The target is competence protein ComFB from Chromatiales, possibly a single domain of it: MNFDEIHNYYEQLVINYLVETAIQEHQLTDSDLIVDVACIALNRLPARYIRHDVDMAFFLTSHERLQMQHRVIQEIKTAITQVKARHAEDDLV

The starting binder is an antibody Fv: VH: EVQLQESGTELVKPGASVKISCKASGYTFTDHYMHWVKQRPEQGLEWIGYIDPEKDEGKYNEKFKVKATLTADQSSSTAYMQLNSLTSEDSAVYFCKRDSSYRGRLEYWGQGTTLTVSS VL: DIELTQSPSSLSASLGGKVTITCKASQDIFIYLGWYQHKPGKGPRLLIHYTRNLLPGIPSRFRGSGSGRDYSFSISNLEGGDIATYYCLQYFAGFTFGGGTKLEIK

Predicted structure:
């Protein structure tokens, strides 16, 4: 039995979009905040546990793939707003 | 250590069939899909398909759906690709490749099997 | 089907130099792009996955970038061991290789 391959399909989608956009589009440079954003976004995305990433390349329609990507982007933007709001409150203390 | 050992060089006549093997060692054979890739000098690399060795079920690039049949034998930890109705366009190097693990992201490739189809 | 147009098909550069290879997809592939190195007599080796993520053991002088349809791969501080053919691969929907780039070092 190999449980090491079980993962949520959205993990890499979230991580890769954040690494690409967090600094340049959202001015997030603190790695702890970026990881917090990933956690918040993942908790708002549906569970999609799989064993093989390659299955998603073949079992989804192009429309479904686009919808999943757009939702990832949406949930990341929401998570960034939430983290920035909490960070601003902490700075006032 | 993960190793993929392919069958040796094949010289075959047009119209025949050939079965190329890829013996896996160093990991649990059923935990990872096995992919097949075709290499020709002027066309580069083409993905043929993969086999799920646990279910003995595959997915194919549409271009190869009739040409290739992918199978797996769990008892010998060996993946197979049969190529049918061979023509000179089938002359190529054929690689097996284990898909990457999620955590390690490492891929493993066989050494390649050279297939020559000539009269 | 997603097509990848890889440019250039070949290039030549000096030791210690830098080269850049591009890969353009026929549609958005949302960073589902890898870069392979292929040397004669060996199987291809995956260098980069998800556009920019180096595999273990790959030096940071290899770099990937891009998004949408437009992706780039570069090698800095070129070494003789970098002589190879390089391929992009998309895995957003099915699997498609780029046409390859042969790198020679003078």
């Amino acid at each position: 039995m190999n449980f090491d391959e079980i993962h949520n399909y959205y993990e890499q989608l979230v991580i890769n979009y954040l690494v690409e956009t967090a600094i340049q589009e959202h001015q997030l440079t603190d790695s702890d905040l970026i990881v917090d954003v990933a956690c918040i976004a993942l908790n708002r995305l549906p569970a999609r546990y799989i064993r093989h990433d390659v299955d998603m390349a073949f079992f989804l329609t192009s429309h479904e793939r686009l919808q999943m990507q757009h939702r990832v982007i949406q949930e990341i933007k929401t998570a960034i707003t939430q983290v920035k709001a909490r960070h601003a409150e902490d700075d006032l203390v | 250590e993960v190793q993929l050992q392919e069958s040796g060089t094949e010289l075959v006549k047009p119209g025949a069939s050939v079965k190329i093997s890829c013996k896996a060692s160093g990991y649990t054979f059923t935990d990872h899909y096995m992919h097949w890739v075709k290499q020709r000098p002027e066309q580069g690399l083409e993905w043929i398909g993969y086999i799920d060795p646990e279910k003995d079920e595959g997915k194919y690039n549409e271009k190869f759906k009739v040409k290739a049949t992918l199978t797996a034998d769990q008892s010998s930890s060996t993946a197979y690709m049969q190529l049918n109705s061979l023509t000179s366009e089938d002359s190529a190097v054929y690689f097996c490749k284990r898909d990457s693990s999620y955590r390690g992201r490492l891929e493993y490739w066989g050494q390649g099997t050279t297939l020559t189809v000539s009269s | 089907d997603i097509e990848l147009t890889q440019s250039p098909s070949s290039l030549s550069a000096s030791l210690g130099g830098k080269v850049t290879i591009t890969c353009k997809a026929s549609q958005d592939i949302f960073i589902y792009l890898g870069w392979y190195q292929h040397k004669p007599g060996k199987g291809p080796r995956l260098l980069i996955h998800y556009t920019r993520n180096l595999l273990p053991g790959i030096p940071s002088r290899f770099r990937g970038s891009g998004s949408g349809r437009d992706y780039s791969f570069s090698i800095s501080n070129l070494e003789g061991g970098d002589i190879a053919t390089y391929y992009c691969l998309q895995y957003f929907a099915g699997f498609t290789f780029g046409g390859g780039t042969k790198l020679e070092i003078k």

The site spans the target's N-terminal loop, the helix running through Y9 to E20, the stretch from R51 to F59 and the helical face around R65. HC and LC mark the binder's heavy and light chains, each numbered sequentially; residues without a chain label belong to the target. Every structure and binding outcome here is predicted by computation, and none is measured. Each variant is compared with the baseline, the best design so far.

## A larger ring in CDR-H1

HC Y33 packs against H52, V54 and D55 and hydrogen-bonds to D55. What does HC Y33W do?

Predicted binding is much weaker, and the model finds no reliable placement for the complex. Tryptophan is bulkier and lacks the hydroxyl, so it probably fits this spot poorly.

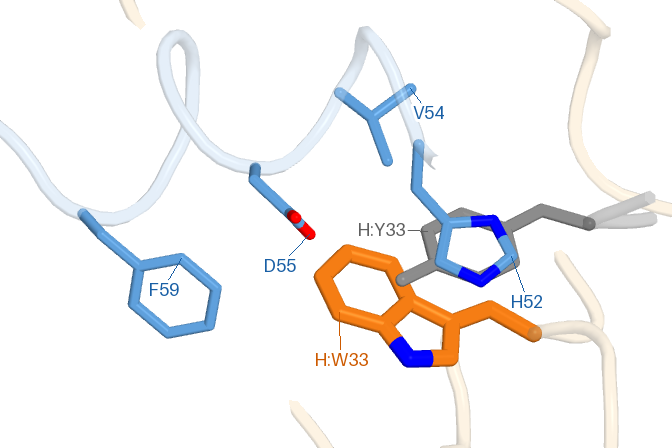
HC Y33W beside H52, V54, D55 and F59, with the old side chain gray, the new one orange and target residues blue. Dashes in these pictures mark polar contacts in a single prediction; the text follows the consensus of the predictions, so the two can differ.

## Aliphatic residues in CDR-H3 and CDR-L2

HC Y102 rests on H7 and hydrogen-bonds to E11 and, through its backbone, to E5. LC R52 forms a salt bridge with E20. How does HC Y102L + LC R52I fare?

The variant is far less likely to bind, by the model. Its pose is too uncertain to read. Both replacements give up polar groups facing acidic residues, and either could be responsible.

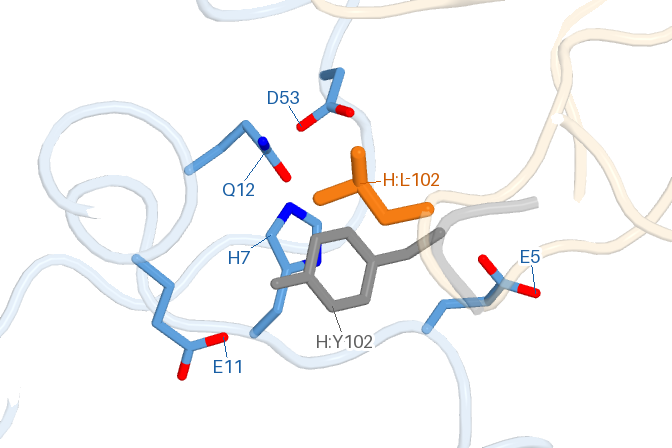
HC Y102L with E5, H7, E11, Q12 and D53.

## A tyrosine in CDR-L2

LC N53 hydrogen-bonds to N16. What follows from LC N53Y?

Predicted binding stays about level. The tyrosine lies against V19 in place of that bond, while LC I31 reaches E20 and LC A93 leaves R65. The gains and losses may cancel.

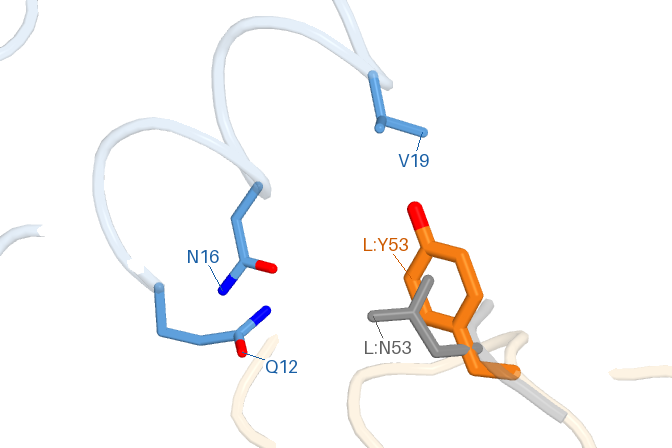
LC N53Y near Q12, N16 and V19.

## A branched side chain in CDR-L3

LC F95 sits against V54 and F58. Does LC F95I make a difference?

Hardly any, by the model. Isoleucine touches the same residues, with some reshuffling elsewhere, chiefly around LC F30. This hydrophobic patch seems to accept an aliphatic partner as readily as a ring.

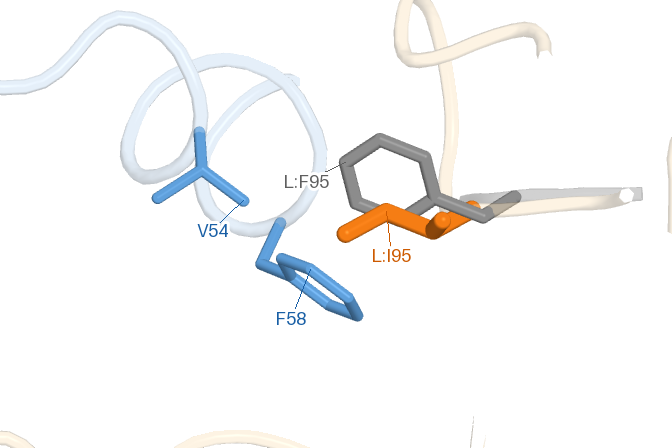
LC F95I against V54 and F58.

## Charge and shape in CDR-L3

LC A93 touches R65, and LC F95 covers V54 and F58. What comes of LC A93E + LC F95L?

Predicted binding is stronger, and this variant becomes the baseline. The glutamate keeps the contact with R65, adds a salt bridge to it and hydrogen-bonds to S62. The leucine holds only F58, and HC R103 loses its bond to the D4 backbone. Pairing an acid with R65 is the likeliest source of the gain, though neither edit is tested alone.

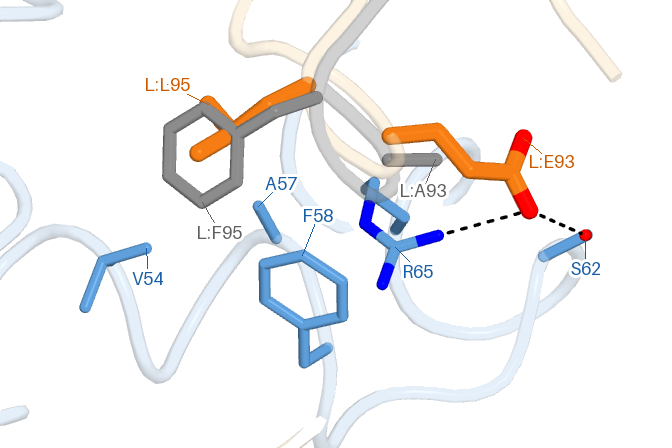
LC A93E + LC F95L among V54, A57, F58, S62 and R65.

## The first loop of each chain

HC D31 now only grazes N2, R51 and H52. LC Y32 hydrogen-bonds to Y9 and packs on L13 and Q69. Where does HC D31Y + LC Y32K lead?

The model sees about the same chance of binding. The new tyrosine lies on N2 and bonds to the M1 backbone. The lysine bonds to Q69 but gives up Y9 and L13, and HC Y102 loses its bond to E11. This looks like an even trade.

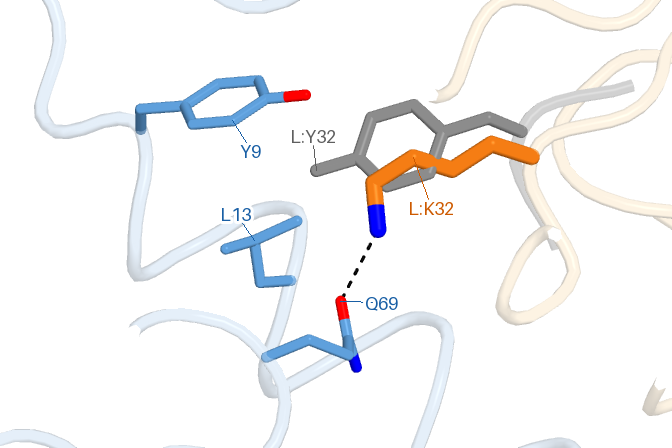
LC Y32K with Y9, L13 and Q69.

## A histidine in CDR-L1

With LC Y32 still touching Y9, L13 and Q69, what is the effect of LC Y32H?

This variant is more likely to bind, by the model, and is carried forward. Histidine keeps the hydrogen bond to Y9 while dropping the other packing. LC F30 gains H70, and LC L95 picks up V54. A smaller ring may let the light chain settle more closely while preserving the Y9 bond, which the lysine did not.

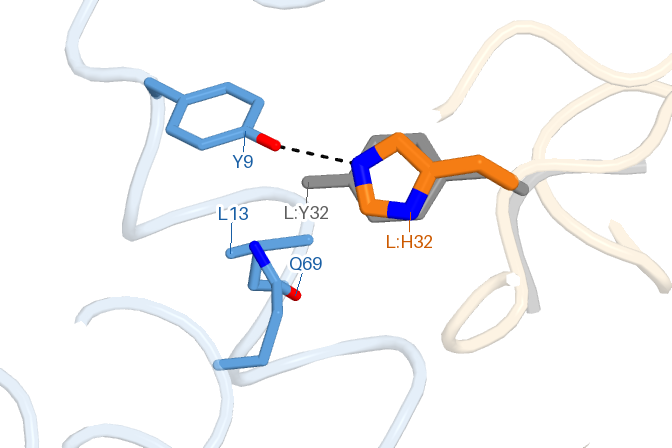
LC Y32H next to Y9, L13 and Q69.

## Polar swaps in CDR-H2 and CDR-H3

HC K59 lies across F58 and F59, while HC S100 brushes E5. How does HC K59N + HC S100D compare?

Predicted binding is essentially unchanged. The shorter asparagine retains F58 alone, the aspartate stays at the margin near E5, and HC D31 loses a bond to N2. The lost contacts appear to matter little.

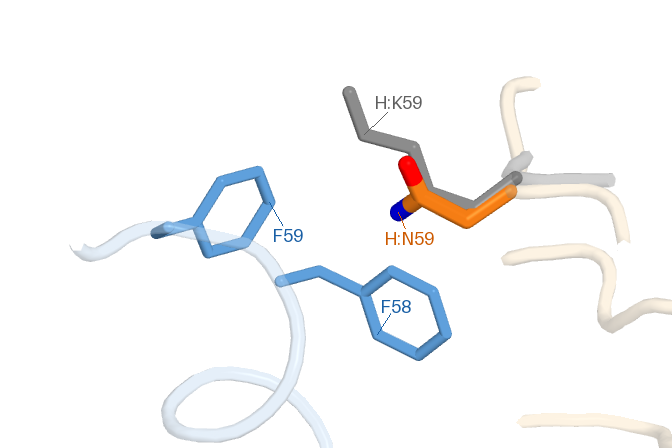
HC K59N beside F58 and F59.

## A ring exchange in CDR-H1

HC H32 packs against E5. What happens with HC H32Y?

The prediction scarcely moves. Tyrosine keeps the packing and adds a hydrogen bond to E5, but such a bond may gain little over the ones these groups can make with water.

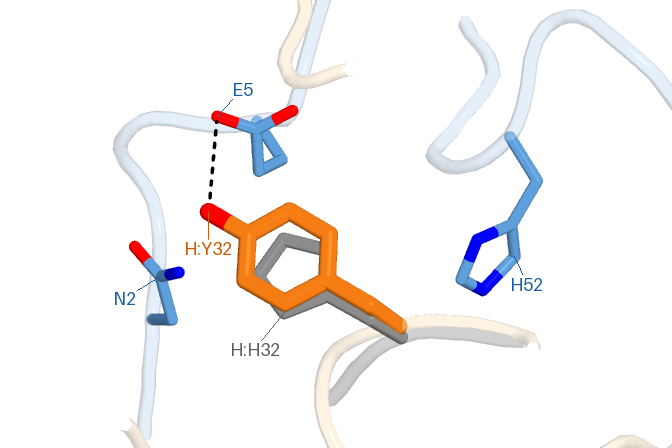
HC H32Y near N2, E5 and H52.

## One carbon fewer in CDR-L1

LC I31 contacts N16 and Y17. Does LC I31V alter the outlook?

Binding is about as likely as before, by the model. Valine reaches the same residues, although LC F30 loses a backbone bond to Y17. The extra carbon seems dispensable.

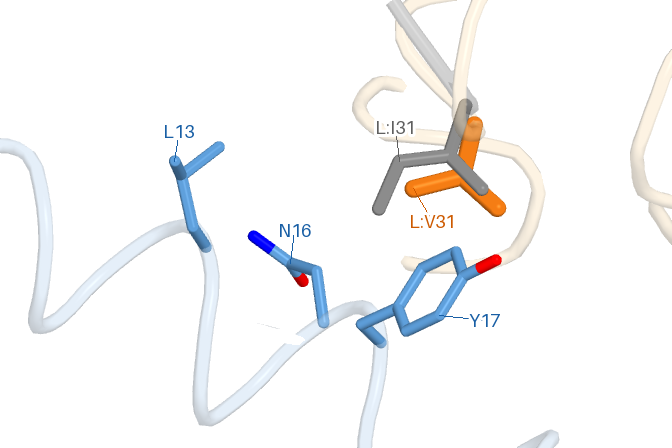
LC I31V with L13, N16 and Y17.

## CDR-H3 together with CDR-L1

HC D99 lies at the fringe of H52 and V54, HC L106 has no lasting target contact, and LC I31 touches N16 and Y17. What does HC D99E + HC L106K + LC I31V yield?

Predicted binding strengthens, and all three edits join the baseline. The longer glutamate packs on H52 and hydrogen-bonds to it, while the lysine stays off the target. Valine adds E20, as does LC T51; LC R52 bonds to N16, and LC H32 meets L13. LC F30 loses Y17 and H70. Since LC I31V alone changes little, the reach to H52 is a plausible explanation, but the edits may work together.

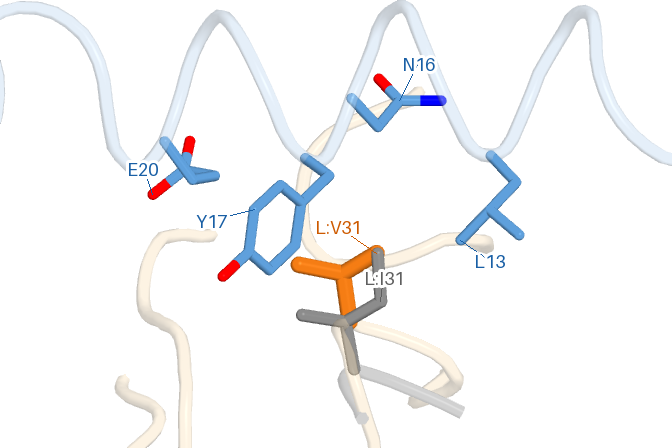
LC I31V alongside L13, N16, Y17 and E20.

## Across the heavy-chain loops

HC D31 hydrogen-bonds to N2, HC Y50 packs on V54 and F58, and HC Y102 rests on H7 with its backbone bonded to E5. How does the model judge HC D31E + HC Y50Q + HC Y102G?

It finds binding much less likely. The glutamate trades N2 for a backbone bond to R51, glutamine retains only F58, and glycine makes scant contact with E5 or H7. LC V31 and LC Y50 also lose packing. Removing two aromatic side chains probably costs the most, though their shares cannot be separated.

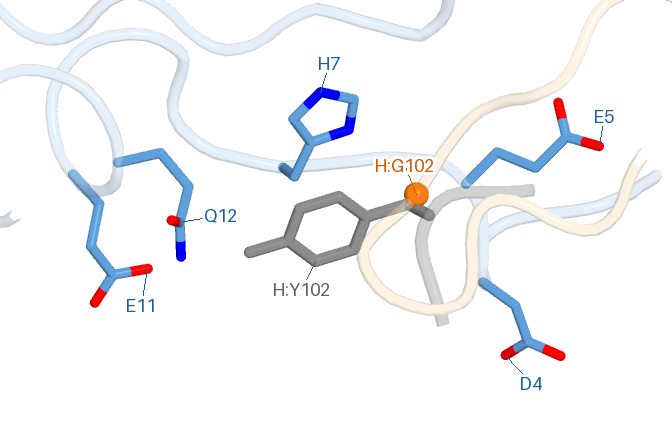
HC Y102G with D4, E5, H7, E11 and Q12.

## A serine in CDR-L3

LC Y91 makes only glancing contact with A57. What does LC Y91S bring?

Predicted binding holds roughly steady. Serine is just as peripheral, and LC V31 slips off E20. This ring apparently contributes little to the interface.

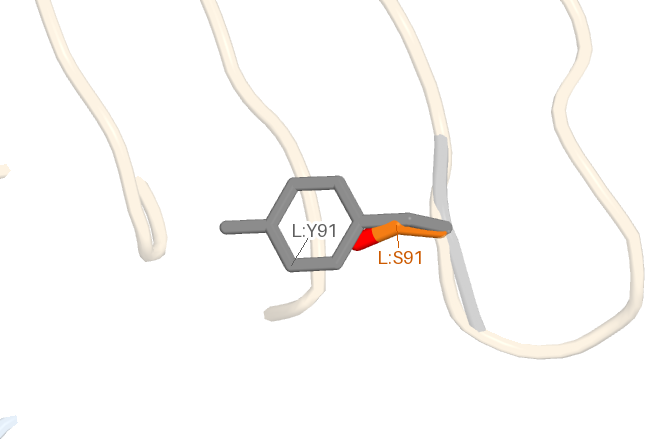
LC Y91S, with no target residue near enough to be drawn.

## Polarity exchanges in CDR-H1 and CDR-L3

HC D31 bonds to N2. LC F92 packs on R65, L66 and Q69, and its backbone bonds to R65. What results from HC D31L + LC F92D?

Predicted binding is far weaker. Leucine loses the N2 bond. Aspartate keeps the R65 contacts and bonds to Q69, but both it and LC F30 come off L66, and LC N53 loses its bond to N16. New bonds from CDR-H3 to E5 and Q12 do not compensate. Because an earlier variant tolerates tyrosine at HC 31, lost hydrophobic cover over L66 is the likelier cause, though it is not isolated.

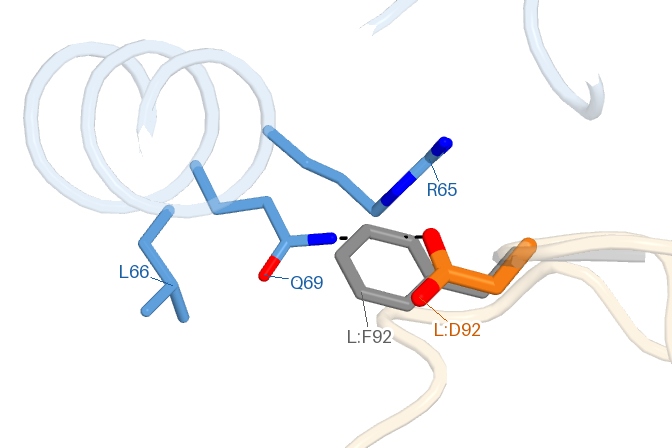
LC F92D facing R65, L66 and Q69.

## An alanine in CDR-H1

HC Y33 still packs on H52, V54 and D55 and bonds to D55. What does HC Y33A do to the prediction?

By the model, the variant is much less likely to bind. Alanine just skims H52, leaving V54 and D55 without this partner. Taken with the tryptophan result, this suggests that both tyrosine's size and its hydroxyl suit the spot.

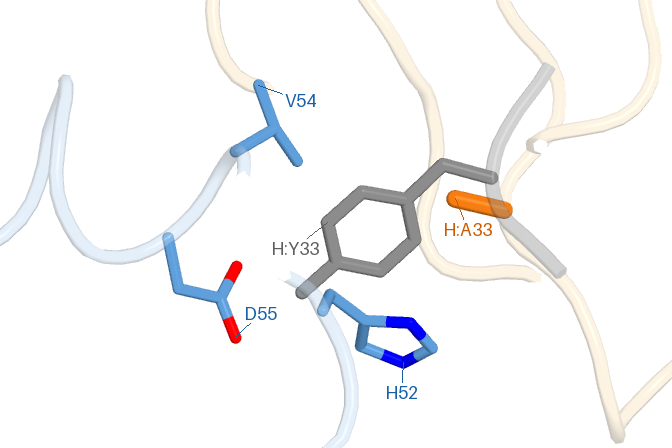
HC Y33A near H52, V54 and D55.

## What the target asks of a binder

The best design carries HC D99E + HC L106K + LC I31V + LC Y32H + LC A93E + LC F95L. Its modelled interface is confident, and its predicted binding is far stronger than at the start.

Its sequence is: VH: EVQLQESGTELVKPGASVKISCKASGYTFTDHYMHWVKQRPEQGLEWIGYIDPEKDEGKYNEKFKVKATLTADQSSSTAYMQLNSLTSEDSAVYFCKRESSYRGRKEYWGQGTTLTVSS VL: DIELTQSPSSLSASLGGKVTITCKASQDIFVHLGWYQHKPGKGPRLLIHYTRNLLPGIPSRFRGSGSGRDYSFSISNLEGGDIATYYCLQYFEGLTFGGGTKLEIK

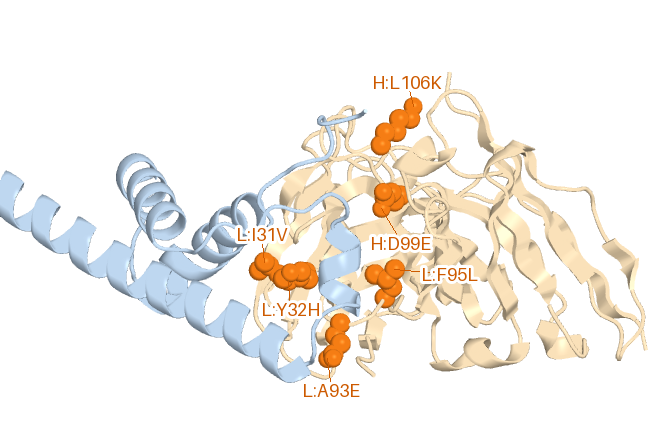
The whole final complex, with the target pale blue, the binder pale orange and side chains that differ from the start as orange spheres.

The predictions most clearly favor tyrosine at HC 33, against H52, V54 and D55, and a histidine at LC 32 that bonds to Y9. From combined edits, and so less certainly, they favor glutamate at LC 93 for R65 and S62, and at HC 99 for H52.

They also support keeping aromatics at HC 50 over V54 and F58, HC 102 over H7 and LC 92 over L66, along with LC R52 near E20. LC 95 accepts either aliphatic or aromatic bulk against F58, while HC 32, LC 31, LC 53 and LC 91 each tolerate a substitution.

The changes to avoid, by these predictions, are enlarging or truncating HC Y33 and stripping out the aromatics that cover the target, even where the replacement offers a new hydrogen bond.